# Shaping a minibinder around a terminal tryptophan

A tryptophan ends the chain of this target, a family I36 peptidase inhibitor from Nocardiopsis (possibly one domain of it). Its broad indole ring belongs to a binding site made of strands and loops.

Target sequence: MTVLKKGLISATTAGAMLFTGTAVAAPAQAATGWDRCPHGYACLFSQPDGQGTIGIFKYGSPDLRQQGLDDNVRSVWNRAGATLALFSGYNHIGLTTTFPAYDHPSNSTDTEAGSAKVAW

Starting 66-residue minibinder: DNLNFNLDKSILKLSFKMFLADNPEDGRKIYEKMRKKYSKIDIIRALMVSVKMTEEDAIRFVAKLD

Predicted structure:
């Protein structure tokens, strides 16, 4: 859609829309990054800093291949009100790491997650 | 079997099964069984060991069952 010239969206300016080619003040309500993780859910990301593919889970997944996250979780934000557990095997076998309820976002080096469960 | 601490193999195994339960009813049944033999505090501590829950999370988890 509106491309172009759009870069016109600048902070001020006589036209208020002045940044050509520059990023707008904020891409919006964030279609990327950590803010994609809704409150009340556990979120896994394929890249650090809340980037990449996101898996959003209320209860978990028996097989993270279904979300494209098998062996590829690089950041995590557990916004759920219960412990999030990651397992190296499928079907919740091989508990490796847990994140407390209402945790803060963090980067993870545990890339061998195959399944996840939120312990409601 | 001679595991002699309050967090012996039985309570740890049961607390982990309770955590893994696929639905609330199965988890509650395990909890009720455990409470016949173990205190609420022991079960909380068992979750902290078997599931690596924080104390706050383990308390919250057990409160939903009790």

All structures and changes in binding described here came from computation, not experiment. Each round tested one or two substitutions in the reference, meaning the best design up to that point.

## Helix 1, helix 4 and the target's last residues

Round 1 combined F19Y in helix 1 with F61M in helix 4 and gave a better predicted binder. Phe19 had rested against the target's Ala85, Phe87, Lys117 and Ala119. Tyrosine, which adds a hydroxyl, exchanged the Phe87 contact for Thr83 and hydrogen-bonded to the target backbone at Thr83, Ala85 and Lys117. The flexible Met61 kept Phe61's contact with target Trp120 but lost Ala119.

Elsewhere, the binder's Pro24 and Leu65 gained contact with Trp120, its Leu20 moved from target Phe87 to His92, and its Phe16 left target Leu95. Neither substitution could be credited alone, and both entered the reference.

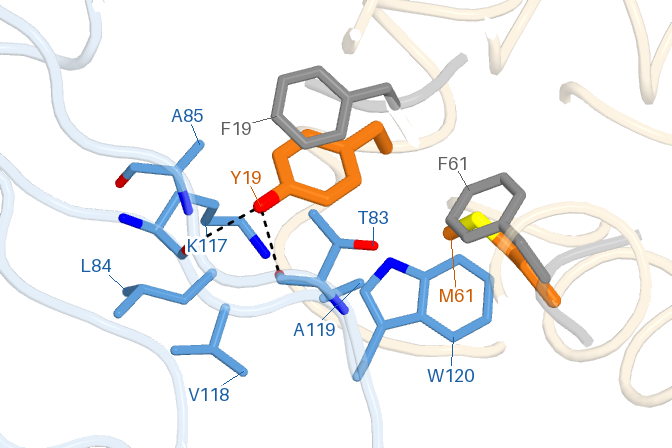
F19Y and F61M near target Thr83, Ala85, Lys117, Ala119 and Trp120, with old side chains gray, new ones orange and target residues blue. The close-ups each come from a single predicted structure, whose polar contacts are dashed; only those that persist from model to model count as bonds in the text.

In round 2, N23V was predicted to destabilize the complex severely and was dropped. Asn23, in the loop after helix 1, had only grazed target Trp120, yet the variant could not be placed reliably. Asparagine adopts backbone angles that branched valine resists, so the loop's shape may have suffered.

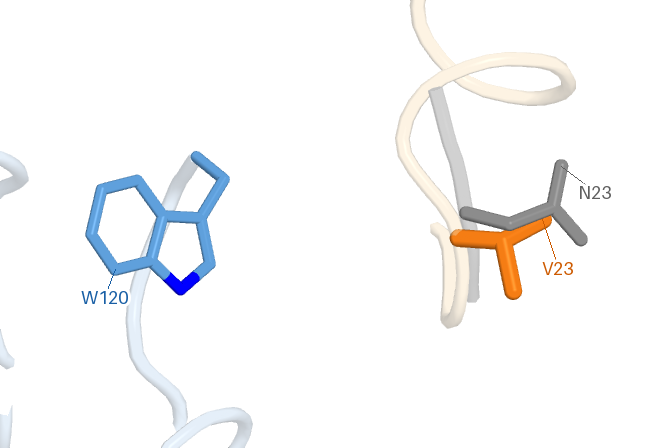
N23V beside target Trp120.

A21P, in round 3, made a far poorer predicted binder and was discarded. In the same loop, the backbone of Ala21 had hydrogen-bonded to target Lys117 and Trp120, whereas the variant's position was uncertain. Proline lacks an amide hydrogen and restricts the backbone, either of which could have disrupted this pairing.

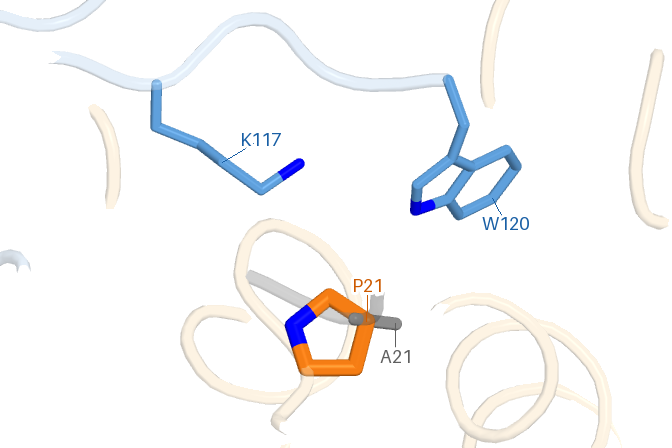
A21P laid onto the earlier design's pose, with target Lys117 and Trp120.

Round 4 introduced L65V, which was predicted to stabilize the complex and was carried forward. This helix 4 position lay against target Trp120 before and after, so the contacts did not explain the gain. The shorter side chain may have fitted the ring more comfortably.

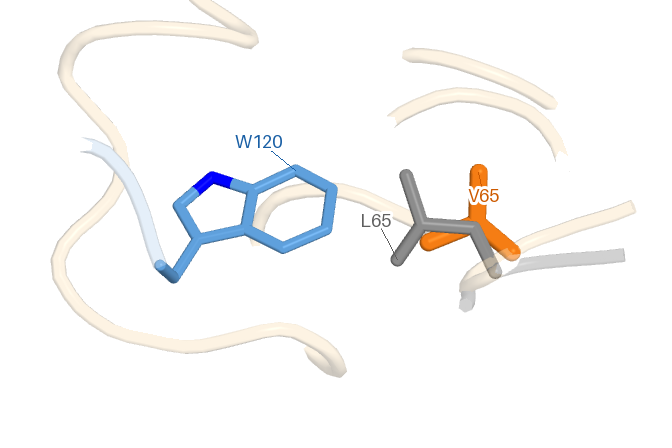
L65V beside target Trp120.

With F16V, round 5 left predicted binding about the same, and the reference stood. Phe16 in helix 1 had been touching target Phe87, while valine found no lasting partner. That aromatic contact appeared dispensable.

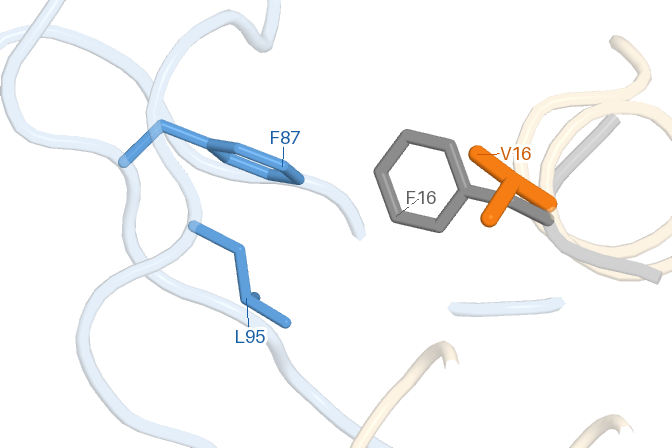
F16V with target Phe87 and Leu95.

## Helix 4 and the target's loops

Round 6 tested D57E, a much poorer predicted binder that was not kept. Asp57 in helix 4 had hydrogen-bonded to target Thr83 and the Ala101 backbone while nestling against Pro100 and Ala101. Glutamate preserved the charge and hydrogen bonds, losing only the packing against Ala101. So small a contact change hardly explained the penalty, though the extra methylene may have strained the geometry.

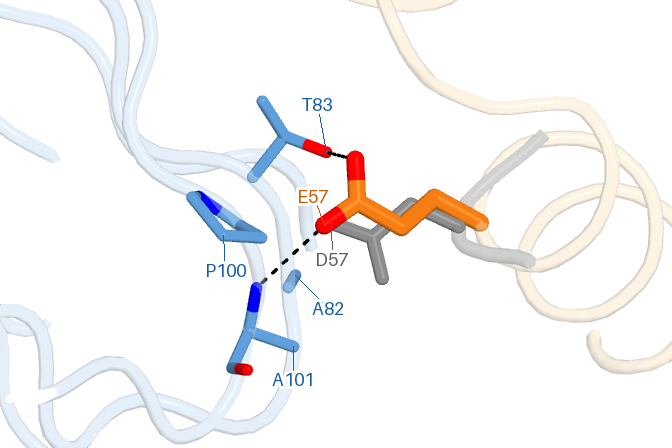
D57E among target Ala82, Thr83, Pro100 and Ala101.

R60W, in round 7, made no appreciable difference to predicted stability and was left out. Arg60, a turn further along helix 4, had skimmed target Gly81 and Ala101, and tryptophan made no persistent contact. The binder's Asp57 stopped packing against Ala101 here too, suggesting that this loss alone had not caused the previous result.

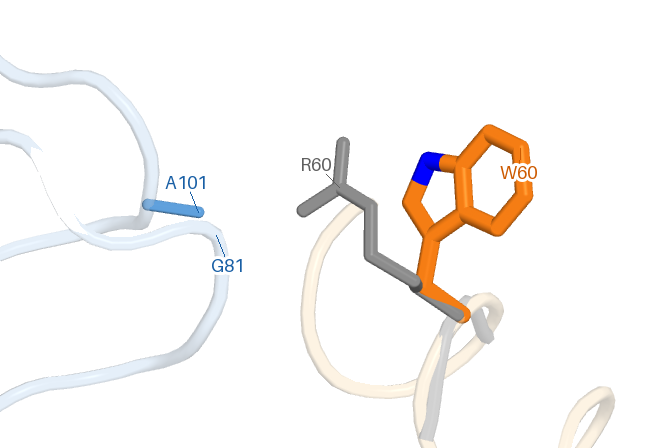
R60W with target Gly81 and Ala101.

## Helices 1 to 3 and their target neighbors

Round 8 paired M18W with S50F and was predicted to destabilize the complex greatly, so neither was retained. Met18 in helix 1 had leaned on target Trp120 and hydrogen-bonded to it through the binder's backbone, while Ser50 in helix 3 had scarcely reached target Leu95. No dependable arrangement emerged for the variant. Added bulk was a plausible cause, but the pair did not reveal at which position.

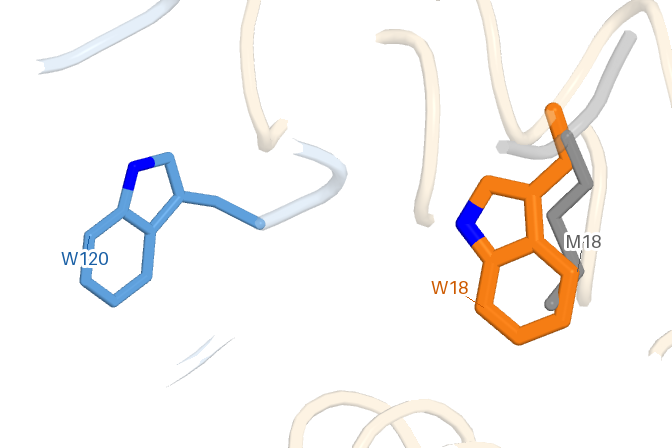
M18W beside target Trp120.

In round 9, Y19F and P24K together produced a better predicted binder, which became the reference. Restoring phenylalanine removed tyrosine's hydrogen bonds and its contact with target Thr83, but preserved packing on Ala85, Lys117 and Ala119. In helix 2, Lys24 lay against target Trp120 as proline had. Lysine can offer an indole both a hydrocarbon stem and a positive charge, although its contribution was not isolated. The hydroxyl at position 19 was apparently unnecessary in this setting.

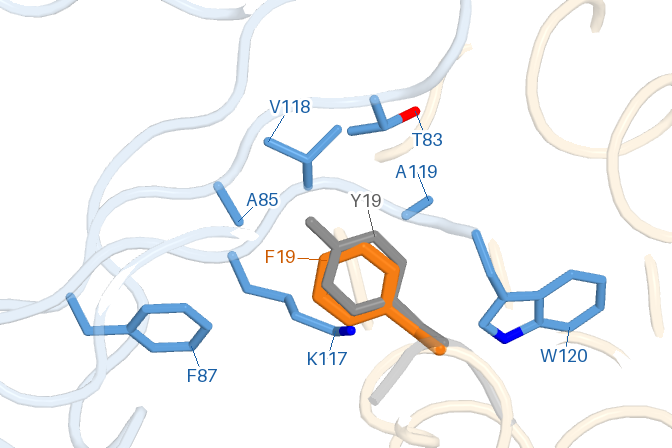
Y19F with target Thr83, Ala85, Phe87, Lys117 and Ala119.

Predicted binding was essentially unchanged by S50W in round 10, and serine stayed. Like serine, tryptophan only brushed target Leu95. This tolerance of a large ring pointed to M18W as the likelier problem in round 8.

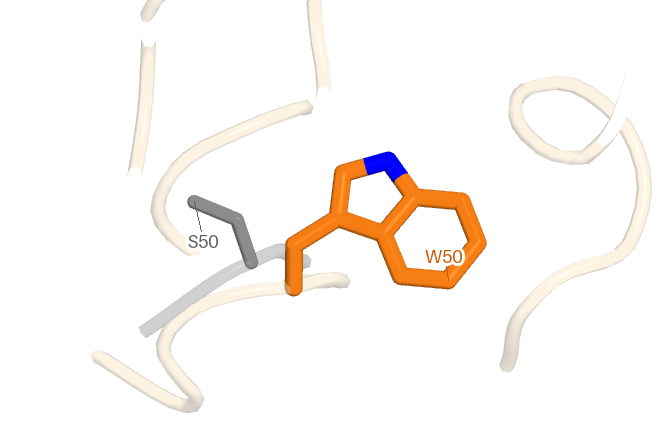
S50W, with no target residue close enough to be drawn.

## The binder's loops and flanking helices

Round 11 tried D22E, which was roughly neutral for predicted stability and was not adopted. Either acidic residue at this loop position made only glancing contact with target Lys117, so the longer reach seemed to offer nothing.

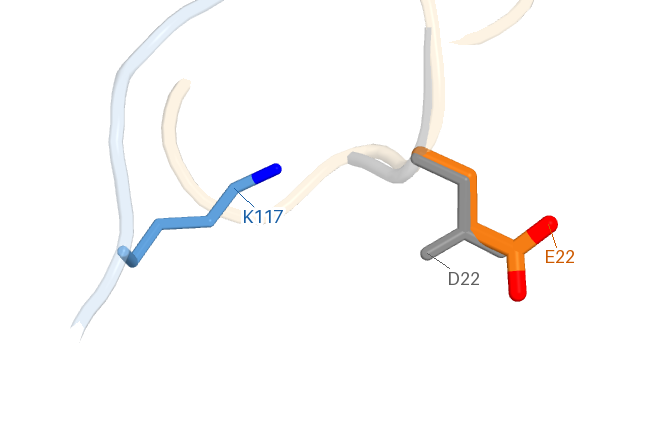
D22E near target Lys117.

D57Q, in round 12, was predicted to destabilize the complex sharply and was rejected. Glutamine packed against target Pro100 and Ala101 and still bonded to the Ala101 backbone, but lost aspartate's hydrogen bond to Thr83. The binder's Phe19 also lost contact with target Lys117. Because charged glutamate had fared badly too, extra length was a simpler shared explanation than loss of charge.

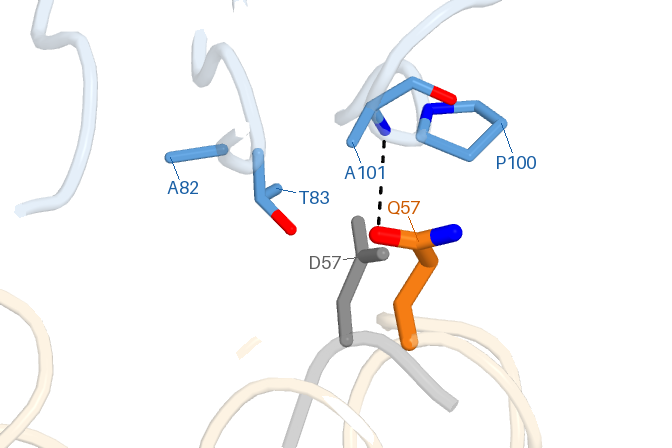
D57Q among target Ala82, Thr83, Pro100 and Ala101.

Round 13 joined D22G to K64Y and yielded a far poorer predicted binder, leaving the reference intact. Asp22 had been marginal to the interface, but Lys64 in helix 4 had lain along target Trp120 and hydrogen-bonded to its backbone. The variant had no trustworthy binding geometry. Tyrosine may have failed to replace lysine's interactions, glycine may have loosened the loop, or both.

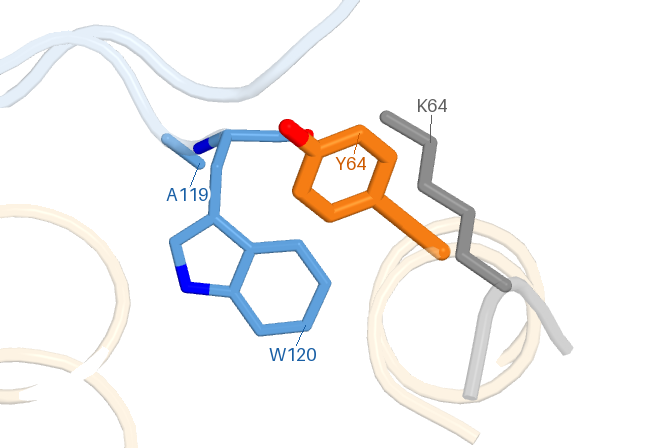
K64Y laid onto the earlier design's pose, with target Ala119 and Trp120.

A21L and K52L, in round 14, were predicted to destabilize the complex heavily and were set aside. Ala21 had bonded through its backbone to target Lys117. Lys52, in the loop before helix 4, had touched target Leu95, hydrogen-bonded to the Thr96 backbone and used its own backbone to bond to Thr98. The variant could not be positioned with confidence. Either leucine might have disturbed a loop's fit against a target strand.

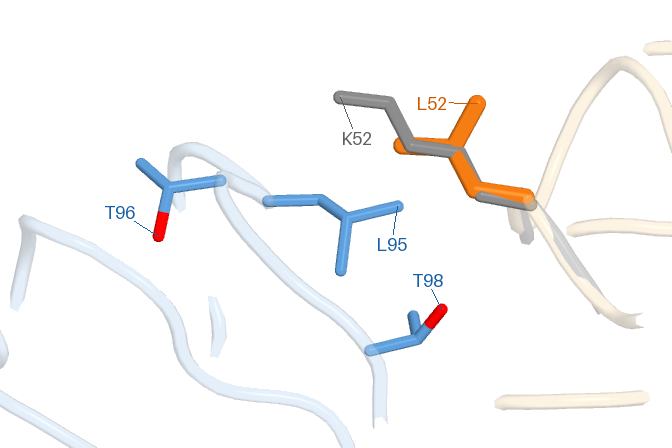
K52L with target Leu95, Thr96 and Thr98.

In round 15, K17E with N23S left predicted binding about level, and neither was taken up. Position 17 in helix 1 had no regular target partner with either charge, and Ser23 grazed target Trp120 as asparagine had. Unlike valine, small polar serine may have preserved the loop's shape.

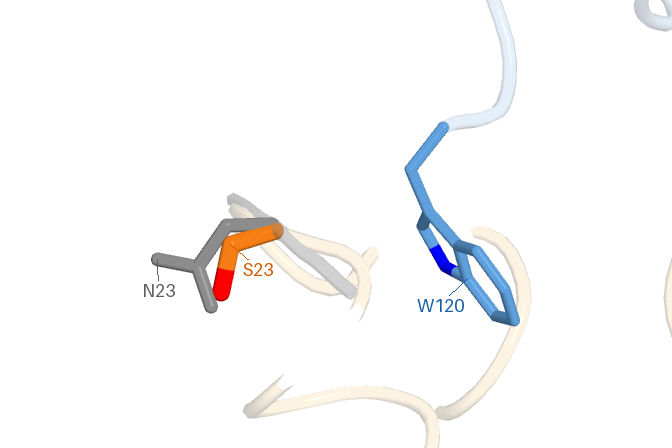
N23S beside target Trp120.

Round 16 applied D57E to the newer reference and again gave a much poorer predicted binder, so aspartate remained. Glutamate kept the hydrogen bond to target Thr83 and the contact with Pro100, but lost the bond to the Ala101 backbone. The binder's Lys52 also lost its bond to the target's Thr96 backbone. The details differed from round 6, but again suggested a site suited to a short side chain.

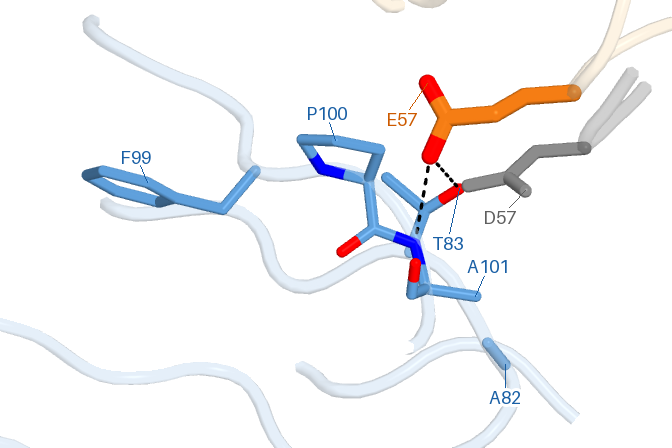
D57E among target Ala82, Thr83, Phe99, Pro100 and Ala101.

## The whole interface

The best design was the reference established in round 9. It carried P24K, F61M and L65V, with position 19 back at phenylalanine. It was a far better predicted binder than the start, and its interface was modelled with confidence.

Final sequence: DNLNFNLDKSILKLSFKMFLADNKEDGRKIYEKMRKKYSKIDIIRALMVSVKMTEEDAIRMVAKVD

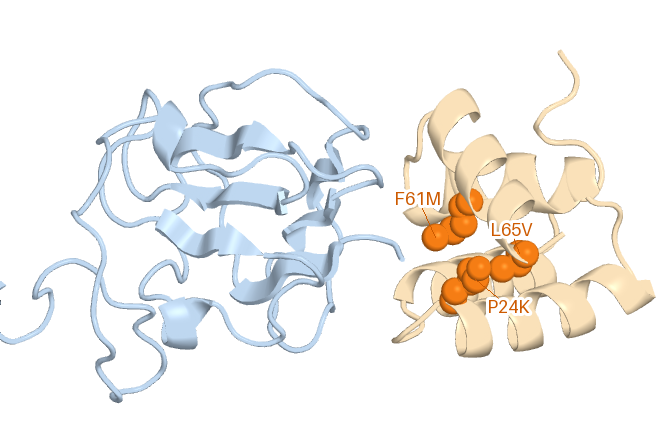
The final complex, with the target pale blue, the binder pale orange and side chains that differ from the start as orange spheres.

The predictions favored surrounding the target's Trp120 with flexible or compact nonaromatic side chains: the binder's Met18, Lys24, Met61, Lys64 and Val65. Of these, only Val65 was tested alone. An aromatic ring at binder position 19 covered target Ala85, Lys117 and Ala119 in every reference. Against target Thr83, Pro100 and Ala101, the clearest preference was for the binder's short Asp57 over glutamate or glutamine.

The favored designs also kept the binder's Ala21 and Lys52, whose backbones bonded to target strands, and a small polar residue at position 23. Binder positions 16, 17, 50 and 60 tolerated change without predicted benefit. The predictions argued against proline at 21 and valine at 23 and, less certainly because they came in paired substitutions, against large rings at 18 or 64, glycine at 22 and leucine at 21 or 52.